# Tuning a minibinder against a mycobacterial anti-sigma factor antagonist

The target is an anti-sigma factor antagonist from Mycobacteriaceae.

Target sequence: MSAPDSITATVTDHDGVAVLSIGGEIDLVTAPALEEAIGAVVAENPTALVIDLSGVEFLGSVGLKILAATYEKLGSSAEFGVVARGPATRRPIHLTGLDKTFPLYPTLDDALTGVRDDRLNR

Starting minibinder sequence: SIEEQFERVREEGLSREGALARLYVYASEGGMFEEFKELARRLGSLLAEYLDNEEAMDEAVDRLLRAQ

Predicted complex (target, then binder):
């Protein structure tokens, strides 16, 4: 049986931090939905974006590229962090070296603290 | 270096092809894609067949990673 053809994407605001929470599998089939969700959040010009991958069961190469591209697109205009804890997300990010590119946090609370601190230190 | 990262990934228990699949994103994002191509060819990787086709490469990489 093939993996599901869709992801879930939910946007919440945490005192000025946009949080995009993703569930499901991120692969070539579902990547357009992820790009659409990120594009919609970025279009609101947040000062900080957290992508919460706690509900992601598979993070493919396309997903990793999308995370890196999001970091580059935001540049200095917004703080960026990623929540990843399990082997489906943290391990692929670590093994590709992307945890040296953007901050990786084990929990949403840690991510919110981290991006708020970074914003204040600017 | 790409070879240092390849060794690090292999030490994490991935197969040779799985380690190359992980290395693909690392090299692409780090500006080391030419070095990745040379390594993939030298090792005789199946990924060497997709070096000029990003969509096919992404699909092949994900298949290898799911098999890990």
């Amino acid at each position: 049986m093939s993996a599901p053809d869709s992801i879930t994407a939910t946007v919440t605001d945490h005192d000025g931090v946009a949080v995009l929470s993703i569930g499901g599998e991120i692969d070539l089939v579902t990547a357009p939905a992820l790009e659409e969700a990120i594009g919609a959040v970025v279009a609101e010009n947040p000062t900080a974006l957290v992508i919460d991958l706690s509900g992601v069961e598979f993070l493919g190469s396309v997903g990793l590229k999308i995370l890196a591209a999001t970091y580059e697109k935001l540049g200095s205009s917004a703080e960026f962090g990623v929540v990843a804890r399990g082997p489906a997300t943290r391990r692929p990010i670590h093994l590709t070296g992307l945890d040296k590119t953007f901050p990786l946090y084990p929990t949403l609370d840690d991510a919110l603290t981290g991006v708020r601190d970074d914003r204040l230190n600017r | 270096s790409i070879e240092e990262q390849f060794e690090r990934v292999r030490e994490e228990g991935l197969s040779r092809e799985g380690a190359l699949a992980r290395l693909y994103v690392y090299a692409s994002e780090g500006g080391m894609f030419e070095e990745f191509k040379e390594l993939a060819r030298r090792l005789g990787s199946l990924l060497a067949e997709y070096l000029d086709n990003e969509e096919a490469m992404d699909e092949a990489v994900d298949r290898l990673l799911r098999a890990q």

Every structure and binding outcome here comes from computational prediction rather than measurement.

## Candidate 1: D58N/D62L/R66I

True or false: D58N/D62L/R66I would boost the starting binder's affinity.

Result: False; predicted affinity drops sharply. All three positions lie on binder helix 5. Originally, D58 forms a salt bridge with target K65, D62 hydrogen-bonds to target S61, and R66 pairs with target E25 and D27. The mutant cannot be placed reliably. Removing these charges probably costs polar anchors, though their individual shares are unknown. The starting sequence remains the working design, the base for the next candidate.

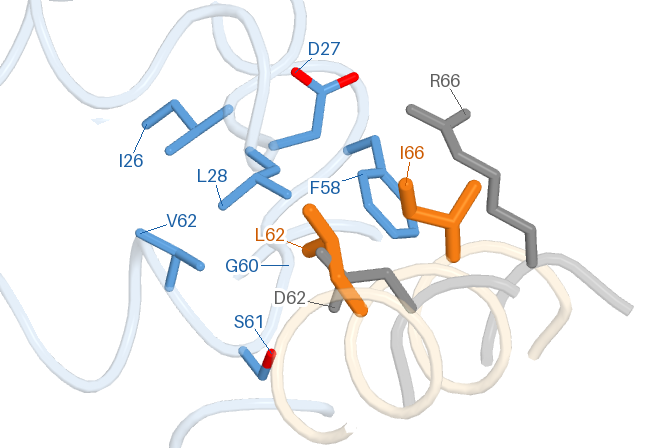
D62L and R66I overlaid on the earlier pose near target D27, F58 and S61, with old side chains gray, new ones orange and target residues blue. Each close-up shows one of several predicted models, with close polar atoms joined by dashes; the text goes by what most predictions agree on, which may be fewer bonds.

## Candidate 2: E12K

What happens to affinity when E12K is introduced?

Result: Predicted affinity falls. On binder helix 1, E12 makes a backbone hydrogen bond to target R91. Lysine has the same backbone but brings a positive charge near that arginine, so repulsion is a plausible cause. The mutant's placement is too uncertain to confirm this, and E12 stays.

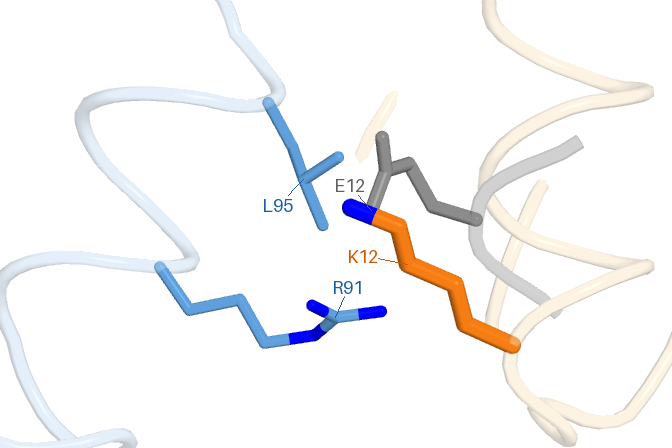
E12K beside target R91 and L95.

## Candidate 3: R22K/D62L/R66W

Is complex formation favoured or disfavoured by R22K/D62L/R66W?

Result: Strongly disfavoured in the prediction. R22, on binder helix 2, normally rests against target P92 and L95. Lysine preserves its charge, but the hydrophobic replacements at 62 and 66 cannot reproduce the side-chain bonds to target S61, E25 and D27. That may be the larger cost, although no dependable complex emerges. None of the three is kept.

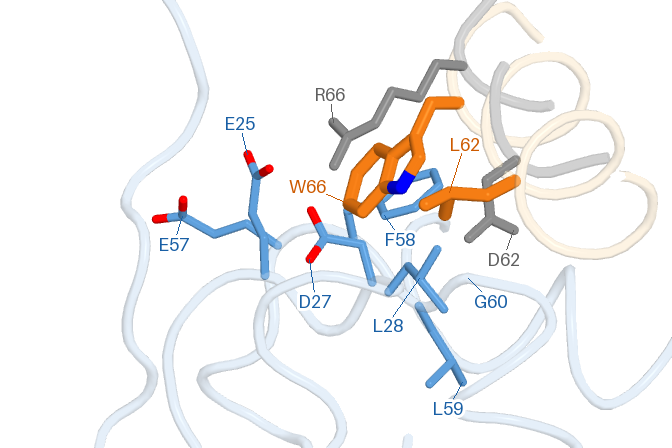
D62L and R66W overlaid on the earlier pose near target E25, D27, F58 and G60.

## Candidate 4: D58T/L65I

What verdict would you give D58T/L65I?

Result: Unfavourable; predicted binding goes down. Binder D58 pairs with target K65, while binder L65 has no consistent partner. Both replacements branch close to the backbone, which could unsettle helix 5, and threonine also removes the charge. Without a trustworthy bound structure, the cause remains open. The working design is unchanged.

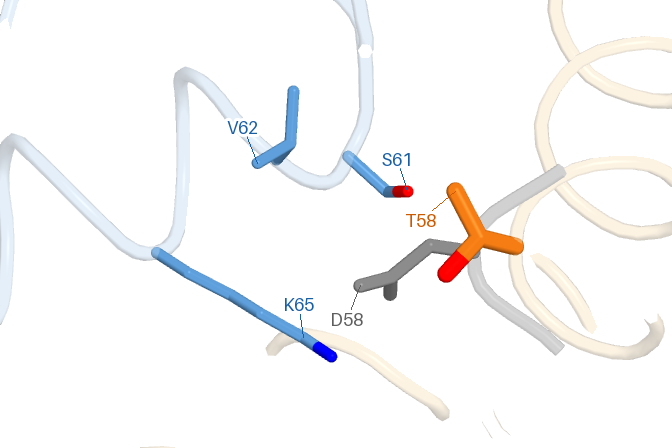
D58T near target S61, V62 and K65.

## Candidate 5: V25L

True or false: V25L would raise affinity for the target.

Result: False; modelled affinity declines. From binder helix 2, V25 nestles against target S61, L64 and T96. Leucine is also hydrophobic, but longer and differently branched, and it leaves the docking uncertain. The space may simply fit valine better, so V25 stays.

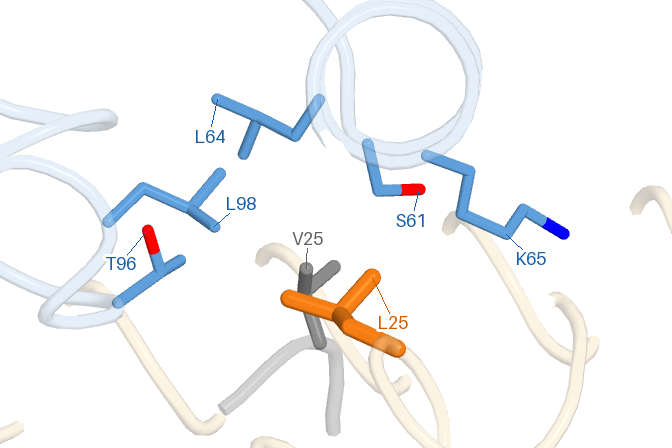
V25L among target S61, L64, K65, T96 and L98.

## Candidate 6: E12W/D58M

How does affinity respond to E12W/D58M?

Result: It is predicted to fall. Two binder acids near positive target residues, E12 by R91 and D58 by K65, become uncharged and hydrophobic. Poorer charge matching could explain the decline, but the binding geometry is unresolved and neither mutation is tested alone. Both are dropped.

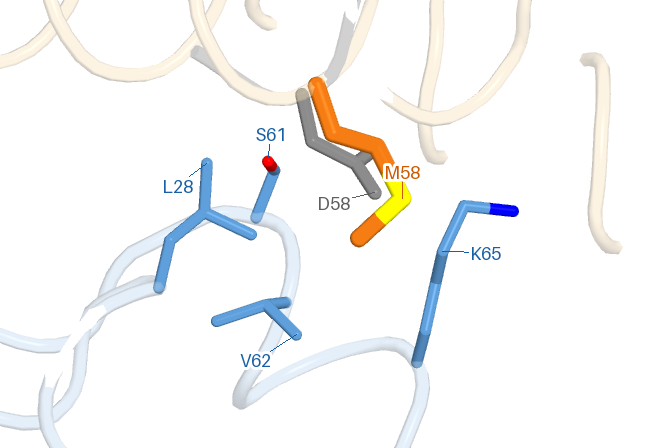
D58M near target L28, S61, V62 and K65.

## Candidate 7: V61N

Does V61N favour or disfavour complex formation?

Result: Disfavoured, according to the model. V61 on binder helix 5 only grazes target S61, and the mutant has no reliable placement, so contacts explain little. Asparagine is polar and a poor helix former, which might disturb the binder's own packing. Valine remains.

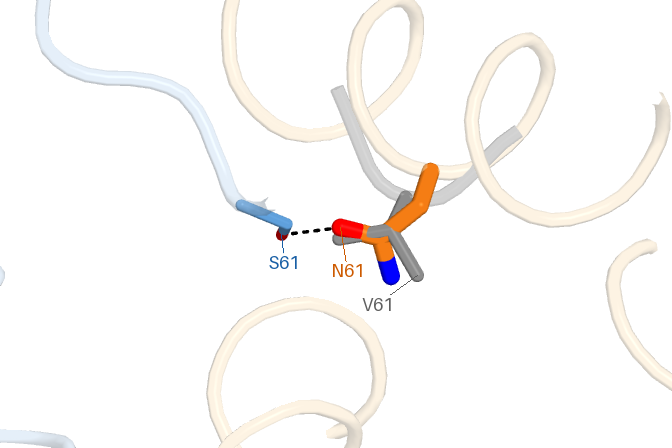
V61N beside target S61.

## Candidate 8: G30R/L65F

How would you judge G30R/L65F for binding?

Result: Favourable; predicted binding rises greatly. Where binder L65 made no lasting contact, F65 lies against target F58, G60, S61 and L64. Glycine has no side chain, so target G60 plausibly leaves room for a broad ring. On binder helix 2, R30 brushes target G97 and K100, whereas G30 had no stable partner.

Elsewhere, binder L14 gains contact with target L95, and binder R22 trades target P92 for T96. The contacts point toward F65, but this pair alone cannot assign credit. Both mutations enter the working design.

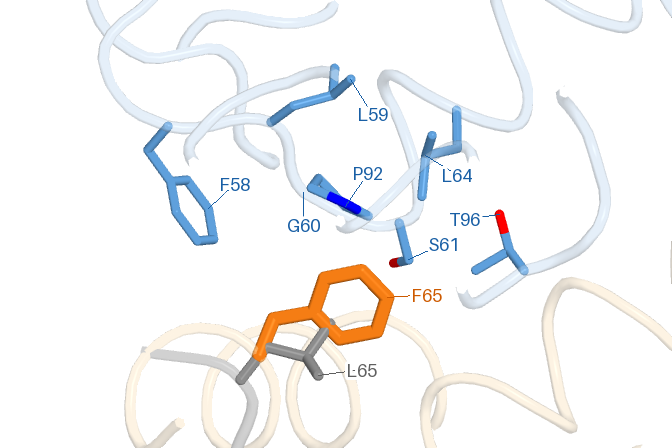
L65F near target F58, G60, S61 and L64.

## Candidate 9: R66W

True or false: R66W would improve the working design's affinity.

Result: False; computed affinity falls steeply. Binder R66 does two jobs, lying against target F58 and forming salt bridges with the target's loop residues E25 and D27. Tryptophan offers packing surface but no positive charge, and no convincing complex is found. The charge appears important, and R66 stays.

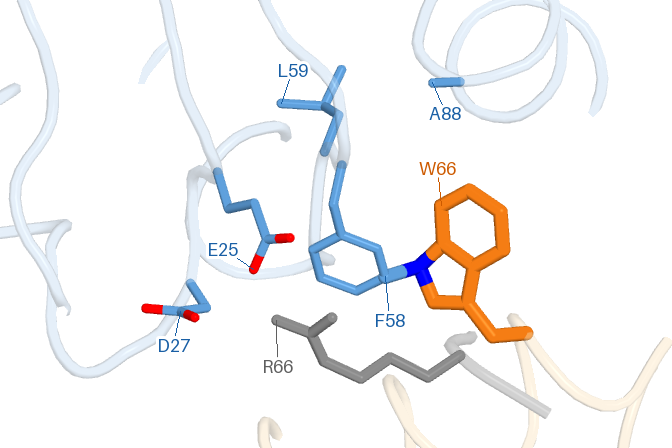
R66W near target E25, D27 and F58.

## Candidate 10: R22Q/Y24S/Y26M

What does R22Q/Y24S/Y26M do to affinity?

Result: Predicted affinity plunges. On binder helix 2, R22 contacts target L95 and T96, Y24 leans on and hydrogen-bonds to target K65, and Y26 meets target T96. Smaller side chains probably strip away packing surface, although the mutant's position is uncertain and the three effects cannot be separated. The working design stands.

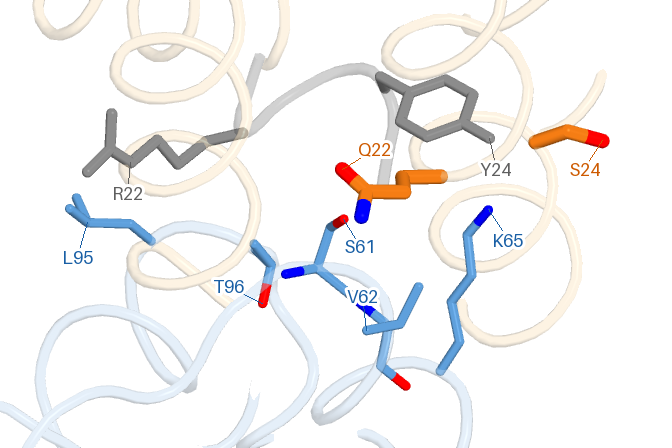
R22Q and Y24S overlaid on the earlier pose near target K65, L95 and T96.

## Candidate 11: F65I

Is the complex favoured or disfavoured by F65I?

Result: Heavily disfavoured in the model. Binder I65 still reaches target F58 but loses the ring's contacts with G60, S61 and L64. Binder L14 also lets go of target L95, and binder R22 of target T96. This single mutation suggests that hydrophobicity is insufficient here without phenylalanine's reach and flat shape. F65 is retained.

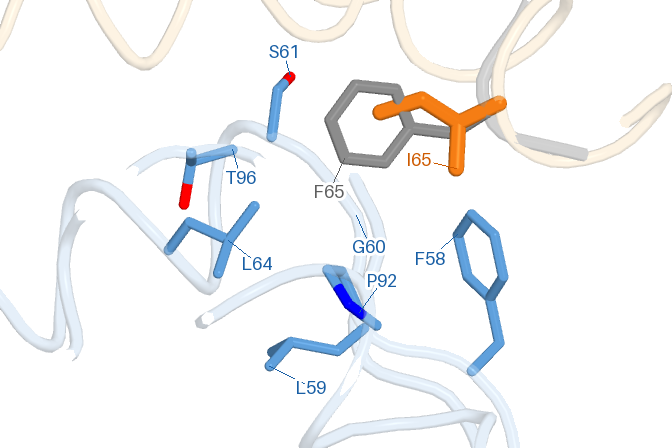
F65I near target F58, G60, S61 and L64.

## Candidate 12: D58L

What is your verdict on D58L?

Result: Favourable; modelled binding goes up. In the working design, D58 touches target V62 and pairs with target K65. Leucine instead settles against target L28. Target K65 gains a salt bridge with binder E29 while losing its bonds to binder Y24 and E54.

The hydrophobic contact and substitute charge partner may together outweigh the losses. Earlier replacements of D58 came with other mutations and preceded G30R/L65F, so they never showed that aspartate was essential. D58L is carried forward.

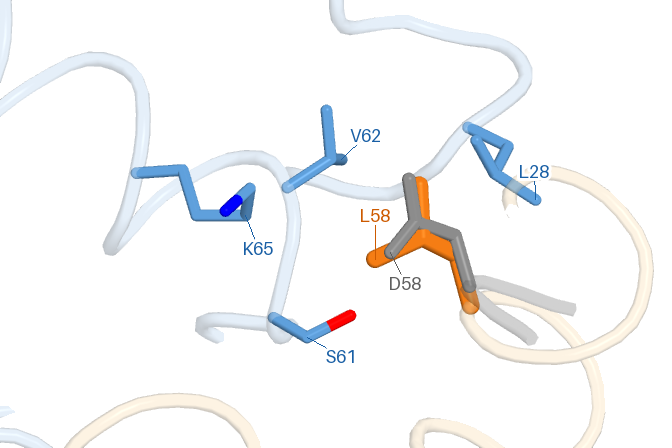
D58L among target L28, S61, V62 and K65.

## Candidate 13: R66V

True or false: R66V would strengthen binding.

Result: False; predicted binding is far weaker. Binder V66 keeps contact with target F58, and binder L58 even adds one with target S61, but the salt bridges to target E25 and D27 vanish. Since packing survives, the missing charge pairing is the likely cause. Arginine stays.

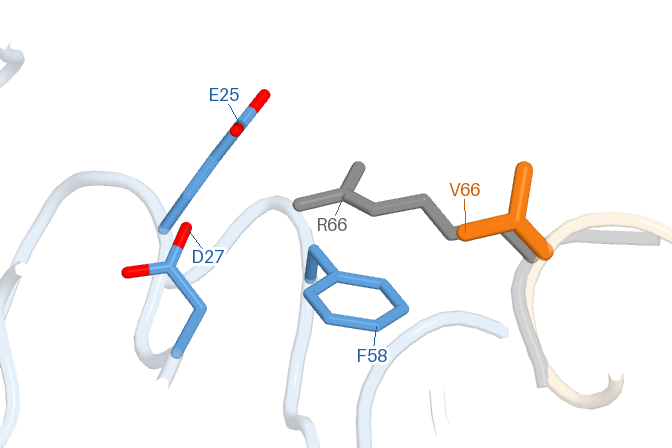
R66V beside target E25, D27 and F58.

## Candidate 14: R22Y

What happens to affinity with R22Y?

Result: Computed affinity rises. Binder Y22 preserves arginine's contacts with target L95 and T96 and adds P92, while binder Q5 hydrogen-bonds to the backbone of target L95. Arginine had no salt bridge here, and an aromatic ring probably suits this largely nonpolar stretch of helix better. R22Y joins the working design.

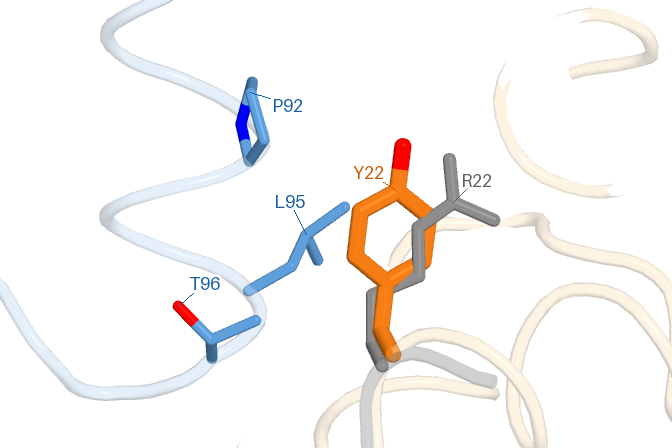
R22Y against target P92, L95 and T96.

## Candidate 15: L58W/R66M

Would L58W/R66M favour or disfavour complex formation?

Result: Disfavoured, by a wide predicted margin. Binder W58 lies against target K65 rather than L28, and that lysine loses its interactions with binder S28 and E29. Binder M66 retains target F58 but cannot form salt bridges with E25 and D27. Losing arginine could suffice, given the earlier single mutations, so tryptophan's own effect is unclear. Neither is adopted.

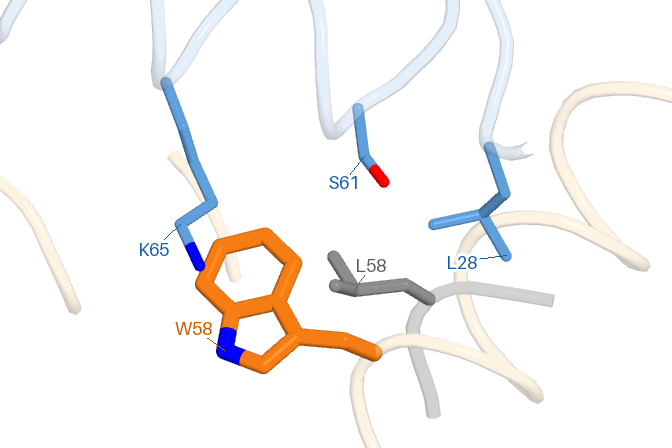
L58W near target L28, S61 and K65.

## Candidate 16: E12I/E29Q/E55K

What verdict does E12I/E29Q/E55K deserve?

Result: Unfavourable; expected binding drops a long way. In the working design, E12 forms a salt bridge with target R91, and E29 with target K65. Their replacements only skim those residues, and binder S28 loses its hydrogen bond to target K65. Binder position 55 hardly reaches target L28 either way. The lost charge pairs probably outweigh a new contact between binder V9 and target L95, though no single mutation can be blamed. All three are discarded.

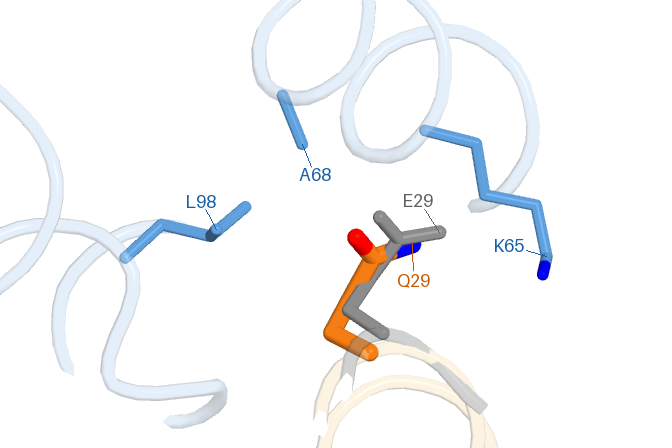
E29Q near target K65, A68 and L98.

## Candidate 17: V9L/E29V/L58D

True or false: V9L/E29V/L58D would boost affinity.

Result: True; predicted affinity goes up. On binder helix 1, L9 rests against target L95, which valine scarcely reached. Binder V29 keeps contact with target K65 and A68 but gives up its salt bridge. The restored binder D58 takes over that pairing with K65, touches target V62 and hydrogen-bonds to target S61.

Nearby hydrogen bonds shuffle too: binder R8 replaces Q5 at the backbone of target L95, binder Y24 replaces S28 at target K65, and binder D62 loses its bond to the target S61 side chain. Better packing, with target K65 still paired, may explain the gain, but the credit belongs to the combination. All three are kept.

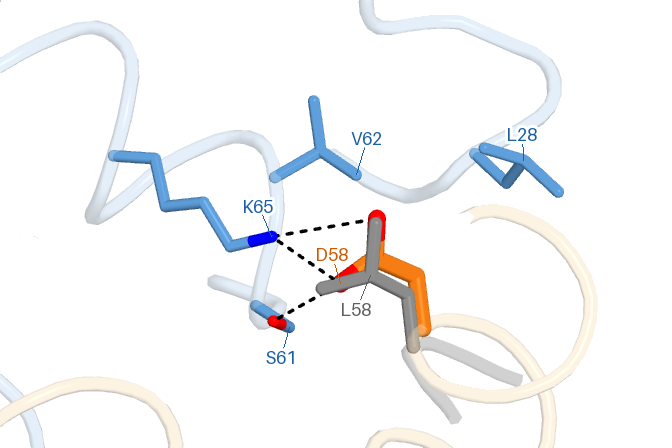
L58D among target L28, S61, V62 and K65.

## The resulting design

Candidate 17 is the best overall, with a confidently modelled interface and far better predicted binding than the start. Its net mutations are V9L/R22Y/E29V/G30R/L65F.

Final sequence: SIEEQFERLREEGLSREGALAYLYVYASVRGMFEEFKELARRLGSLLAEYLDNEEAMDEAVDRLFRAQ

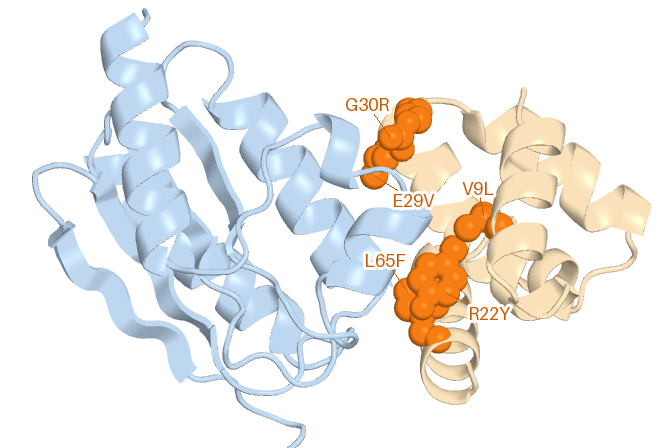
The whole final complex, with the target pale blue, the binder pale orange and side chains that differ from the start as orange spheres.

## What this target wants from a binder

The predictions most clearly favour two residues on binder helix 5: phenylalanine at 65, covering target F58, G60, S61 and L64, and arginine at 66, pairing with target E25 and D27. Binder D62 hydrogen-bonds alongside them, although its contribution is never isolated.

On binder helix 2, they favour tyrosine at 22 against target P92, L95 and T96, and compact valine at 25. Binder L9, Y24 and Y26 add packing, with support only from combined mutations. Glutamate is preferred to lysine at binder position 12, near target R91. Target K65 has an acidic partner in every working design, but that partner can move: leucine at binder 58 works alongside E29, and aspartate alongside V29.

The predictions argue against hydrophobic replacements for binder R66, isoleucine at 65, leucine at 25, asparagine at 61 and a positive charge at 12.